Reading a nanobody interface on a Dps family protein

The surface this nanobody covers is mostly helical, mixing acidic side chains with hydrophobic patches and a few loop residues. It belongs to the target, a DNA-binding ferritin-like protein of the Dps family from Actinomycetes.

Target sequence: MSALIEKVVGDIGEKKRWQQYRARVRELPPGHRTAVEALERYLLRRGAITEGGVLVDLHEELVGTFEQAASRGTPIGEVVGADPVRFAEVLLGGYAAGEWIAGERQRLVAAFAAAQAQDGAAS

Starting nanobody sequence: EVQLQASGGGLVQAGGSLRLSCAASRSIDFILLDGWYRQAPGKQRELVASINPRGYTYYPDSVKGRFAISRDNAENTVYLQMNSLKPEDTAVYYCNTFAALLREFWGQGTQVTVSS

The two are predicted to dock like this:
Amino acid sequence: MSALIEKVVGDIGEKKRWQQYRARVRELPPGHRTAVEALERYLLRRGAITEGGVLVDLHEELVGTFEQAASRGTPIGEVVGADPVRFAEVLLGGYAAGEWIAGERQRLVAAFAAAQAQDGAAS
Amino acid sequence: EVQLQASGGGLVQAGGSLRLSCAASRSIDFILLDGWYRQAPGKQRELVASINPRGYTYYPDSVKGRFAISRDNAENTVYLQMNSLKPEDTAVYYCNTFAALLREFWGQGTQVTVSS
């Protein structure tokens, strides 16, 4: 994790924002903090974001969502619902689904359609 | 109960423009993503624009540079500006808002028809 963060979060301002994000996570109530840490681990290991500013923006949105939920007394299950992976992917899609993730998904779909057409032609 | 009302579709000549609106009946807490999708007869529904609360936008190559999504939080409304329209843009357009608790809201479709 620390090596990945150092590779992606490059400039001094991004590093400061990341440290501020970490401090905000530590100040969450225990359940909310555990949820954010689990989502953070998933998002970082997902590896879809290679721009430090975008990575920090995503995580600031994440912690902000849980801060607001905590202030309203909203349980974490009412934030993420029954499918925390789906929640994480929708959140990620707003930051990474732009040019890079959506493009790769479209390329895979197109490649598979072409492969299926080649398979059908050989049959 | 939140309802999305999509409007602004119609018939337009190729090269023309349309602006679609998607108004929510009230504010939606914890929005994750707003989007516009389209579906032509016999085709799968496809995403044509999305915007998140931070203002990040996405467009597929087929519409990039021609379509622009925006959100007015004060009016609970998401817009799709469609310029340089082509006959292949003909479809039913649907708006969508994804929020926390996996709440997903869809507007009813609005028809866009682009004549050659």

All structures and outcomes here are computed, and none has been measured. Numbering runs sequentially along each chain and follows no antibody scheme. Each step compares a variant of the binder with the reference, the best design up to that point, beginning with the starting nanobody.

Step 1. In the binder's CDR3 loop, Phe98 rests on target Arg86 and Val90, and Ala100 on target Val79. What happens with F98L and A100Q together? Prediction: The modelled interface deteriorates. The variant has no reliable placement on the target, so its contacts are unknown and neither change can be blamed alone.

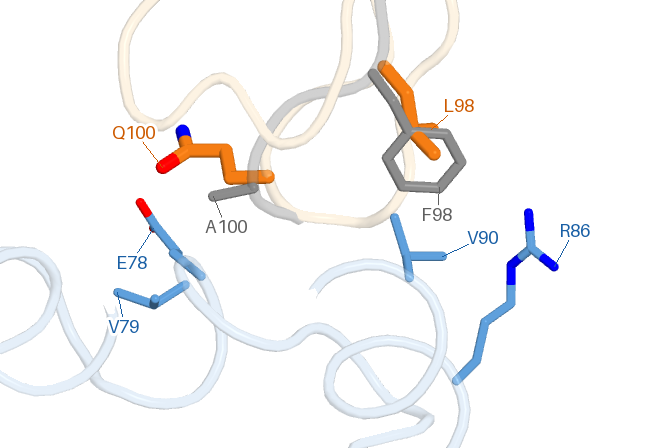
F98L and A100Q, with old side chains in gray, new ones in orange, and target Glu78, Val79, Arg86 and Val90 in blue. Here and below, any dashes link polar atoms that lie close in one sampled model; the discussion ignores those that don't recur across predictions.

Step 2. Binder Tyr56, in CDR2, lies against target Val54, Asp57 and Tyr95 and hydrogen bonds to that aspartate. How does Y56L fare? Prediction: The modelled interface deteriorates sharply, and no dependable pose emerges. Leucine is hydrophobic but has neither a flat ring nor a hydroxyl, and the site may need both.

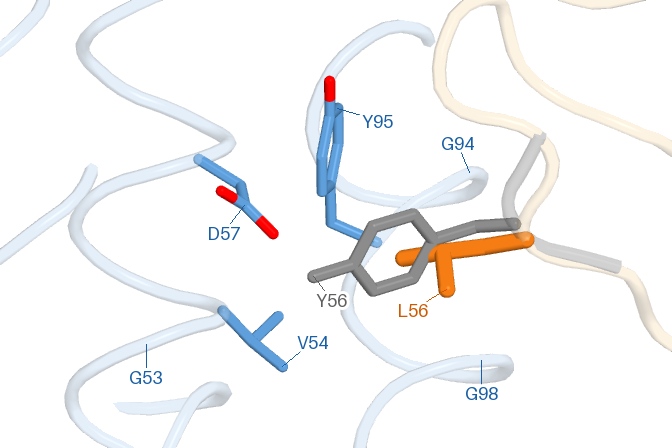
Y56L beside target Val54, Asp57 and Tyr95.

Step 3. In CDR1, binder Phe30 spreads across target Thr65, Gln68, Ala69 and Arg72. What does F30G do? Prediction: It makes the modelled interface deteriorate. The pose is uncertain, but glycine has no side chain to cover this stretch of helix and may also loosen the loop.

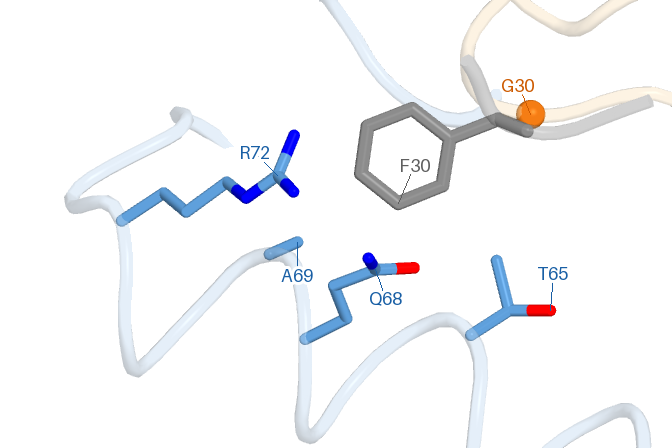
F30G with target Thr65, Gln68, Ala69 and Arg72.

Step 4. Binder Glu104, in CDR3, only grazes target Arg86. What follows from E104D, which keeps the charge on a shorter side chain? Prediction: The modelled interface is essentially unchanged, and the reference stays. Asp104 makes no lasting contact, and binder Leu101 loses its packing against target Val79. Position 104 probably contributes little.

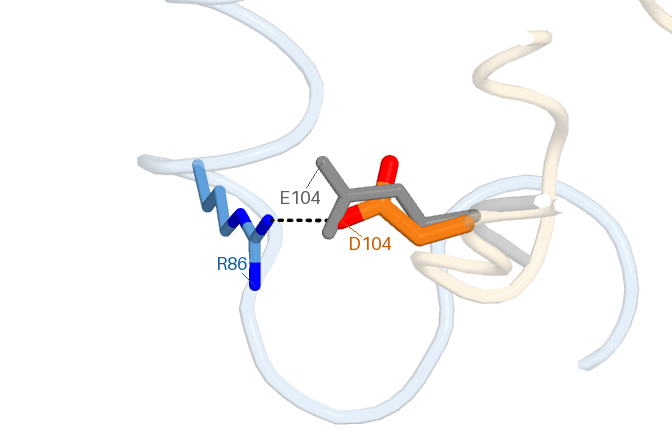
E104D near target Arg86.

Step 5. Y56M puts a flexible side chain where the binder's tyrosine meets target Val54, Asp57 and Tyr95. How does the site respond? Prediction: The modelled interface deteriorates severely, leaving no trustworthy pose. Methionine can adapt to many hydrophobic surfaces, but that apparently cannot make up for the ring and its hydrogen bond.

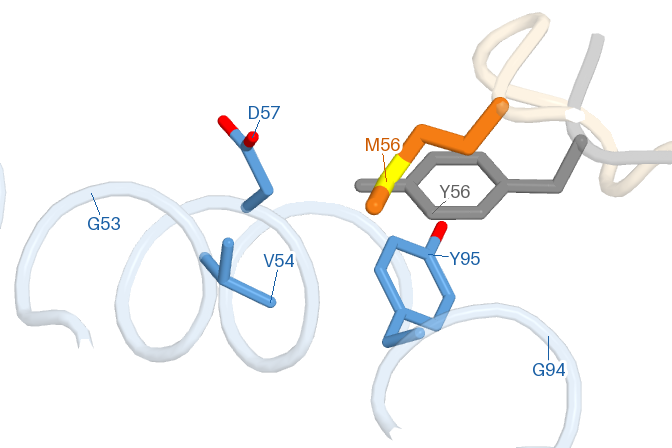
Y56M with target Val54, Asp57 and Tyr95.

Step 6. What about Y56W, which offers a larger aromatic ring in place of the tyrosine on target Val54, Asp57 and Tyr95? Prediction: Here too the modelled interface deteriorates greatly, and the binder cannot be placed with confidence. Being aromatic seems insufficient, so tyrosine's size and the position of its hydroxyl may be what count.

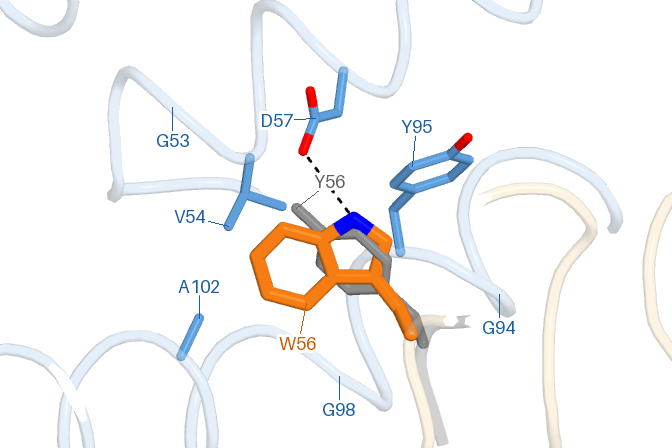
Y56W among target Val54, Asp57, Tyr95 and Ala102.

Step 7. Binder Leu101, in CDR3, contacts target Glu78 and Val79 and shares a backbone hydrogen bond with the latter. What if L101R accompanies Y56M, which removes the tyrosine bonded to target Asp57? Prediction: The modelled interface deteriorates, though less than with Y56M alone. Arginine at 101 may offset some of the loss, but there is no reliable pose to show how.

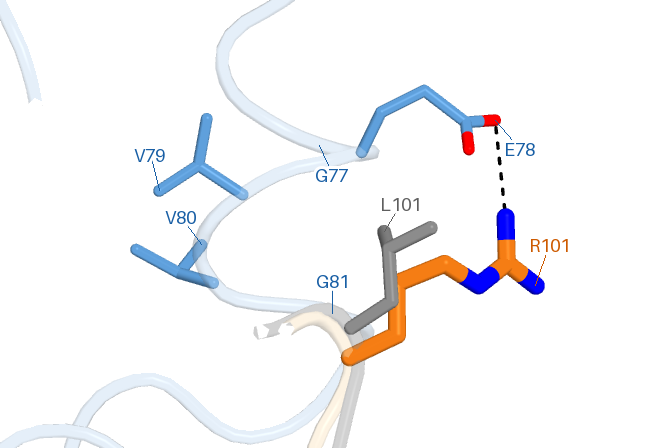
L101R near target Glu78, Val79 and Val80.

Step 8. Binder Leu33, in CDR1, brushes target Val90 and Gly94. How does L33S fare alongside Y56H, at the position facing target Val54, Asp57 and Tyr95? Prediction: The modelled interface deteriorates steeply, with the pose unresolved. The other replacements of Tyr56 make histidine the likelier cause, although the two changes are not tested separately.

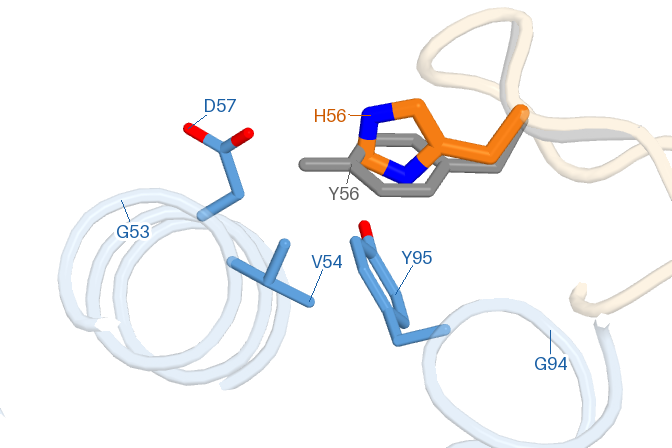
Y56H, laid onto the earlier design's pose, with target Val54, Asp57 and Tyr95.

Step 9. L101A trims the binder leucine that touches target Glu78 and Val79 to a methyl group. What is the effect? Prediction: The modelled interface improves greatly, and this variant becomes the reference. Ala101 keeps the contact with Glu78 and the backbone hydrogen bond to Val79, while giving up the packing on that valine. The backbone bond seems to be the useful part, and a small side chain may let the loop settle around it more easily.

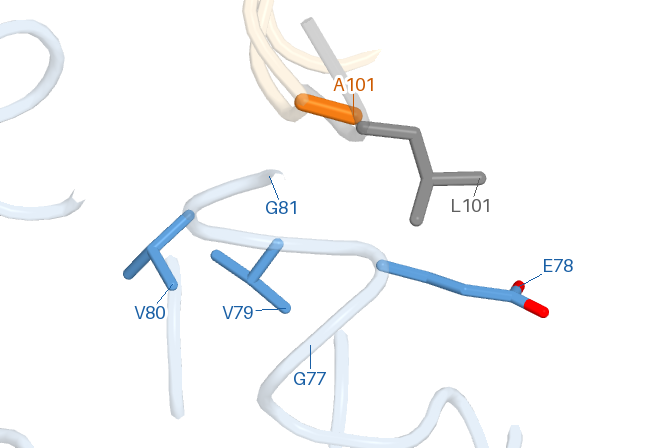
L101A beside target Glu78, Val79 and Val80.

Step 10. In the binder's CDR2, Pro53 skims target Glu61. Its neighbour Arg54 forms salt bridges with target Asp57 and Glu60 and leans on Tyr95, but sits near the target's positive Arg17. What do P53F and R54F do together? Prediction: The modelled interface deteriorates. Both rings contact Glu61, and Phe54 also meets Asp57 and Tyr95. Such packing is probably a poor exchange for salt bridges on an acidic patch, though either change could contribute.

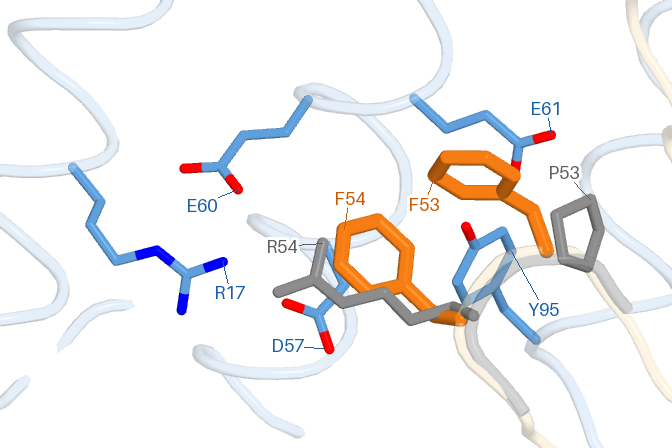
R54F and P53F with target Arg17, Asp57, Glu60, Glu61 and Tyr95.

Step 11. In the reference, binder Leu102 of CDR3 sits against target Asp83 and Arg86. Where does L102Y lead? Prediction: The modelled interface deteriorates. Tyrosine touches the same residues, so the contacts do not explain the difference.

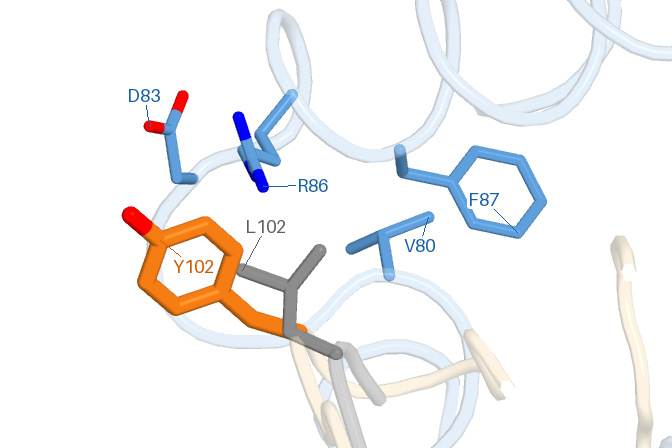
L102Y near target Asp83, Arg86 and Phe87.

Step 12. Binder Ala101 touches target Glu78 and bonds through its backbone to target Val79. What comes of A101W? Prediction: The modelled interface deteriorates sharply. Trp101 keeps the backbone bond, packs against target Ala69, Thr74, Glu78 and Val79, and adds a hydrogen bond to Thr74. More contact need not mean a better fit, and accommodating this rigid ring may strain the loop.

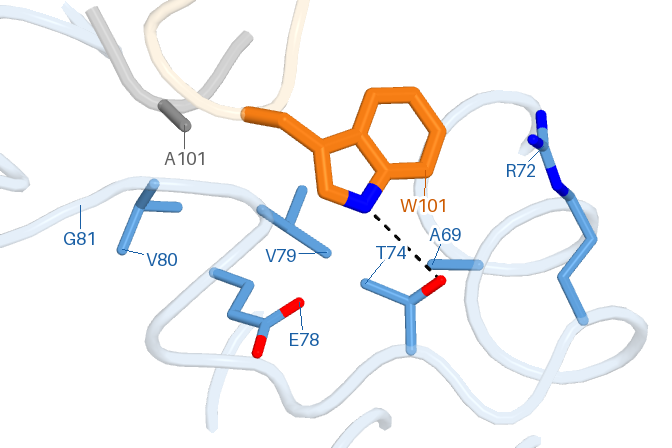
A101W with target Ala69, Thr74, Glu78 and Val79.

Step 13. Binder Phe30 covers target Thr65, Gln68, Ala69 and Arg72, while binder Pro53 just reaches target Glu61. How do F30I and P53E fare as a pair? Prediction: With both in place, the modelled interface deteriorates. Ile30 retains only Thr65, and Glu53 makes little contact with Glu61. The cause could be lost coverage of the helix, repulsion between the glutamates, or both.

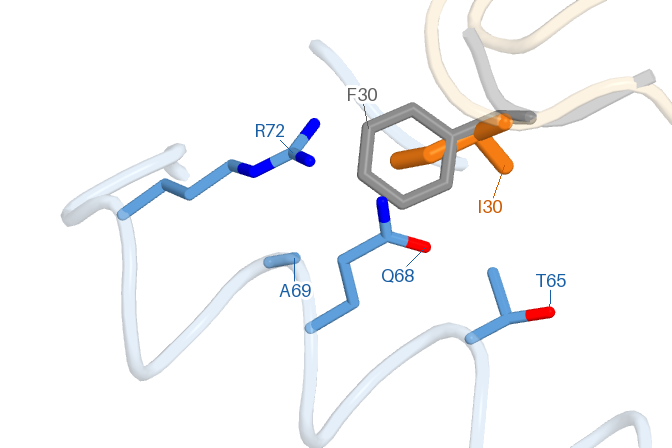
F30I against target Thr65, Gln68, Ala69 and Arg72.

Step 14. Binder Tyr58, in CDR2, lies on target Gly98, and binder Ala100 on target Val79. What results from Y58W with A100G? Prediction: The modelled interface improves, and both changes join L101A in the reference. Trp58 contacts target Ala97 and Ile101, Gly100 lightly touches target Glu78, Val79 and Phe87, and binder Phe30 gains target Thr74. The broader ring may cover more hydrophobic surface while glycine lets CDR3 adjust, but the credit cannot be divided.

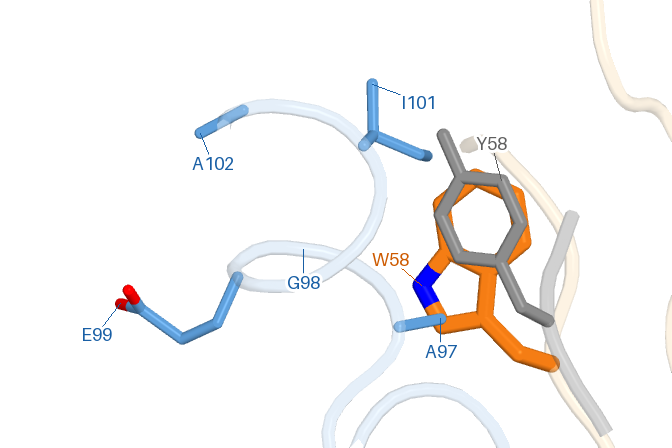
Y58W beside target Ala97, Gly98, Glu99 and Ile101.

Step 15. G100V adds a branched side chain where the binder's glycine skims target Glu78, Val79 and Phe87. What happens? Prediction: The modelled interface deteriorates. Val100 presses on Val79, while binder Phe30 loses target Thr65 and Thr74 and picks up Arg72. Bulk at position 100 may therefore alter how another loop sits.

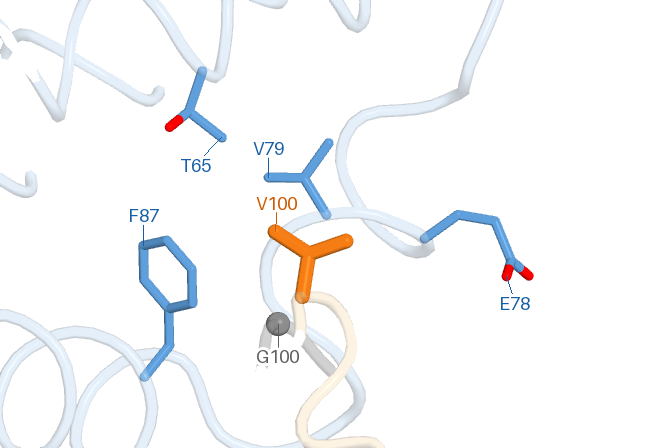
G100V with target Thr65, Glu78, Val79 and Phe87.

Step 16. Binder Arg54 pairs with the charges of target Asp57 and Glu60, bonds to the Asp57 backbone and touches Tyr95. How does R54Y compare? Prediction: The modelled interface deteriorates. Tyr54 still packs against Asp57 and Tyr95 and hydrogen bonds to Glu60, but it cannot form salt bridges. A positive charge here seems worth its closeness to target Arg17.

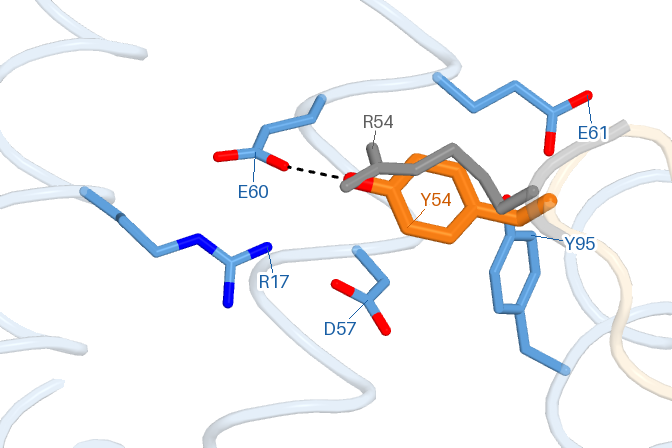
R54Y among target Arg17, Asp57, Glu60 and Tyr95.

Step 17. Binder Phe30 now meets target Thr65, Gln68, Ala69 and Thr74, and binder Trp58 meets target Ala97 and Ile101. What follows from F30G with W58N? Prediction: The modelled interface deteriorates severely, and the binder shifts on the target. Gly30 holds no stable contact, while Asn58 touches Ala97 and bonds to the backbone of target Gly93. Losing both rings probably removes support from separate patches. F30G is already unfavorable alone in step 3, so the share due to W58N is unclear.

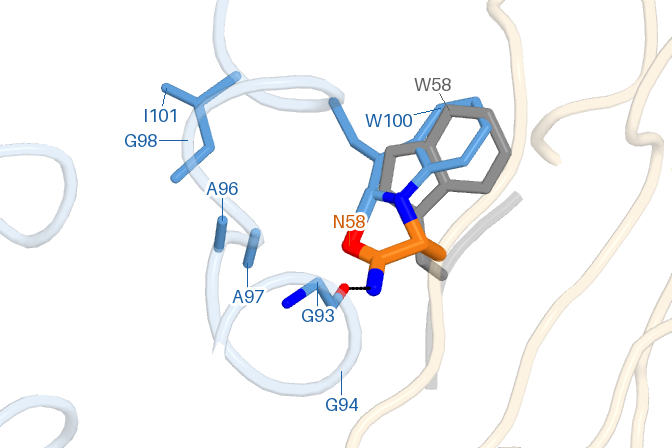
W58N near target Gly93, Ala97 and Ile101.

Step 18. Binder Phe98 rests on target Val90 in the reference. What does F98I bring? Prediction: The modelled interface improves, and the change is carried forward. Ile98 keeps Val90, binder Leu102 gains target Phe87 and Val90, and binder Arg54 gains target Glu61. A compact hydrophobic side chain may let the binder sit closer. The similarly sized leucine in step 1 comes paired with A100Q, so it is no clean test of this idea.

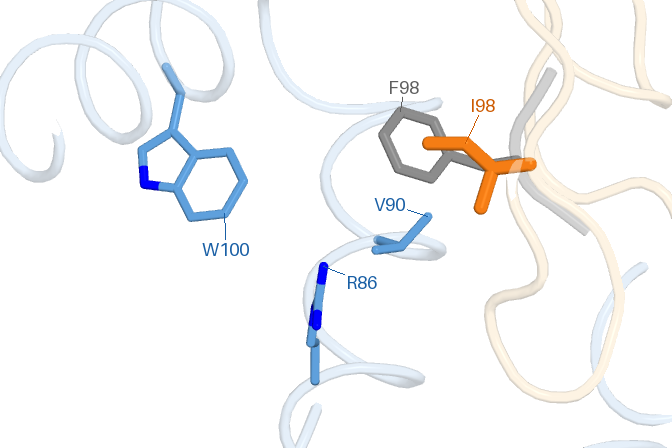
F98I with target Arg86, Val90 and Trp100.

Step 19. Binder Asn52, in CDR2, nestles against target Gly94 and Tyr95 and hydrogen bonds to the Gly94 backbone. What is the effect of N52H? Prediction: The modelled interface deteriorates greatly. His52 keeps that packing, adds target Glu61, and hydrogen bonds to Glu61 and Tyr95. However, the bond to Gly94 disappears, as does the one from binder Arg54 to the backbone of target Asp57. The larger ring probably upsets a closely fitted arrangement.

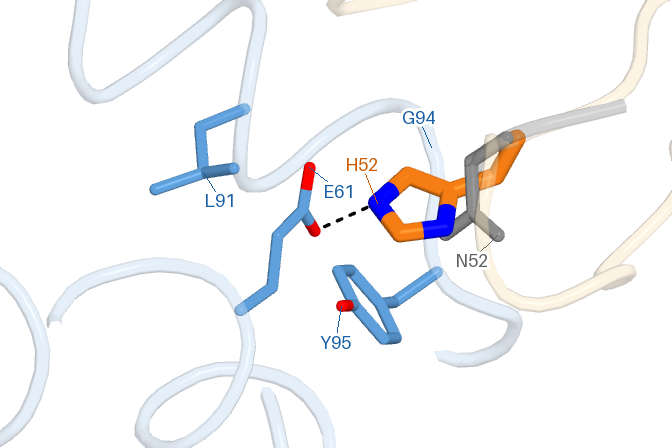
N52H beside target Glu61, Gly94 and Tyr95.

The best design of the series is the reference from step 18. It carries Y58W, F98I, A100G and L101A, and its interface is confidently modelled and greatly improved over the start.

Final sequence: EVQLQASGGGLVQAGGSLRLSCAASRSIDFILLDGWYRQAPGKQRELVASINPRGYTWYPDSVKGRFAISRDNAENTVYLQMNSLKPEDTAVYYCNTIAGALREFWGQGTQVTVSS

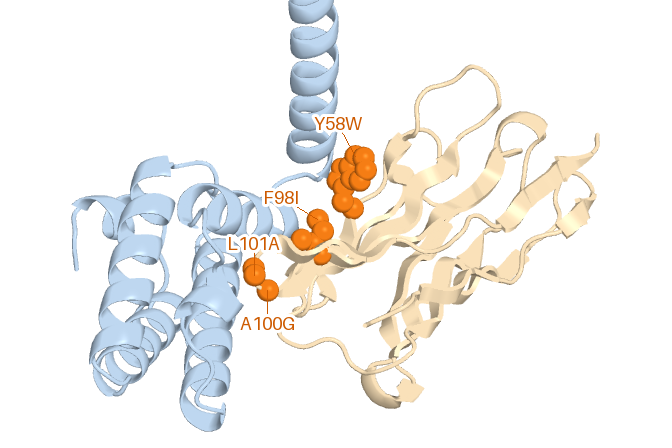
The whole final complex, with the target in pale blue, the binder in pale orange and the side chains that differ from the start as orange spheres.

Against this target, the predictions favor a closely matched CDR2. Binder Tyr56 packs and hydrogen bonds at target Asp57, and every variant lacking it fares worse. Binder Arg54 supplies a positive charge for target Asp57 and Glu60, and the small amide of Asn52 reaches the backbone of target Gly94. Broad rings are favored at binder Phe30, over target Thr65, Gln68, Ala69 and Thr74, and possibly at Trp58, which ends up on target Ala97, Gly98 and Glu99 but whose benefit is seen only together with Gly100. The final model also has a salt bridge from binder Asp29 to target Arg72 and a hydrogen bond from framework Tyr37 to target Arg105, neither tested by a change.

In the binder's CDR3, the predictions favor modest size: Ile98 and Leu102 for the hydrophobic surface around target Val90, glycine at 100, and alanine at 101, where the backbone bonds to target Val79. They weigh against replacing Tyr56, removing the charge at 54 or the ring at 30, and introducing histidine at 52, valine at 100, tryptophan at 101 or tyrosine at 102, even where the larger residue touches more of the target.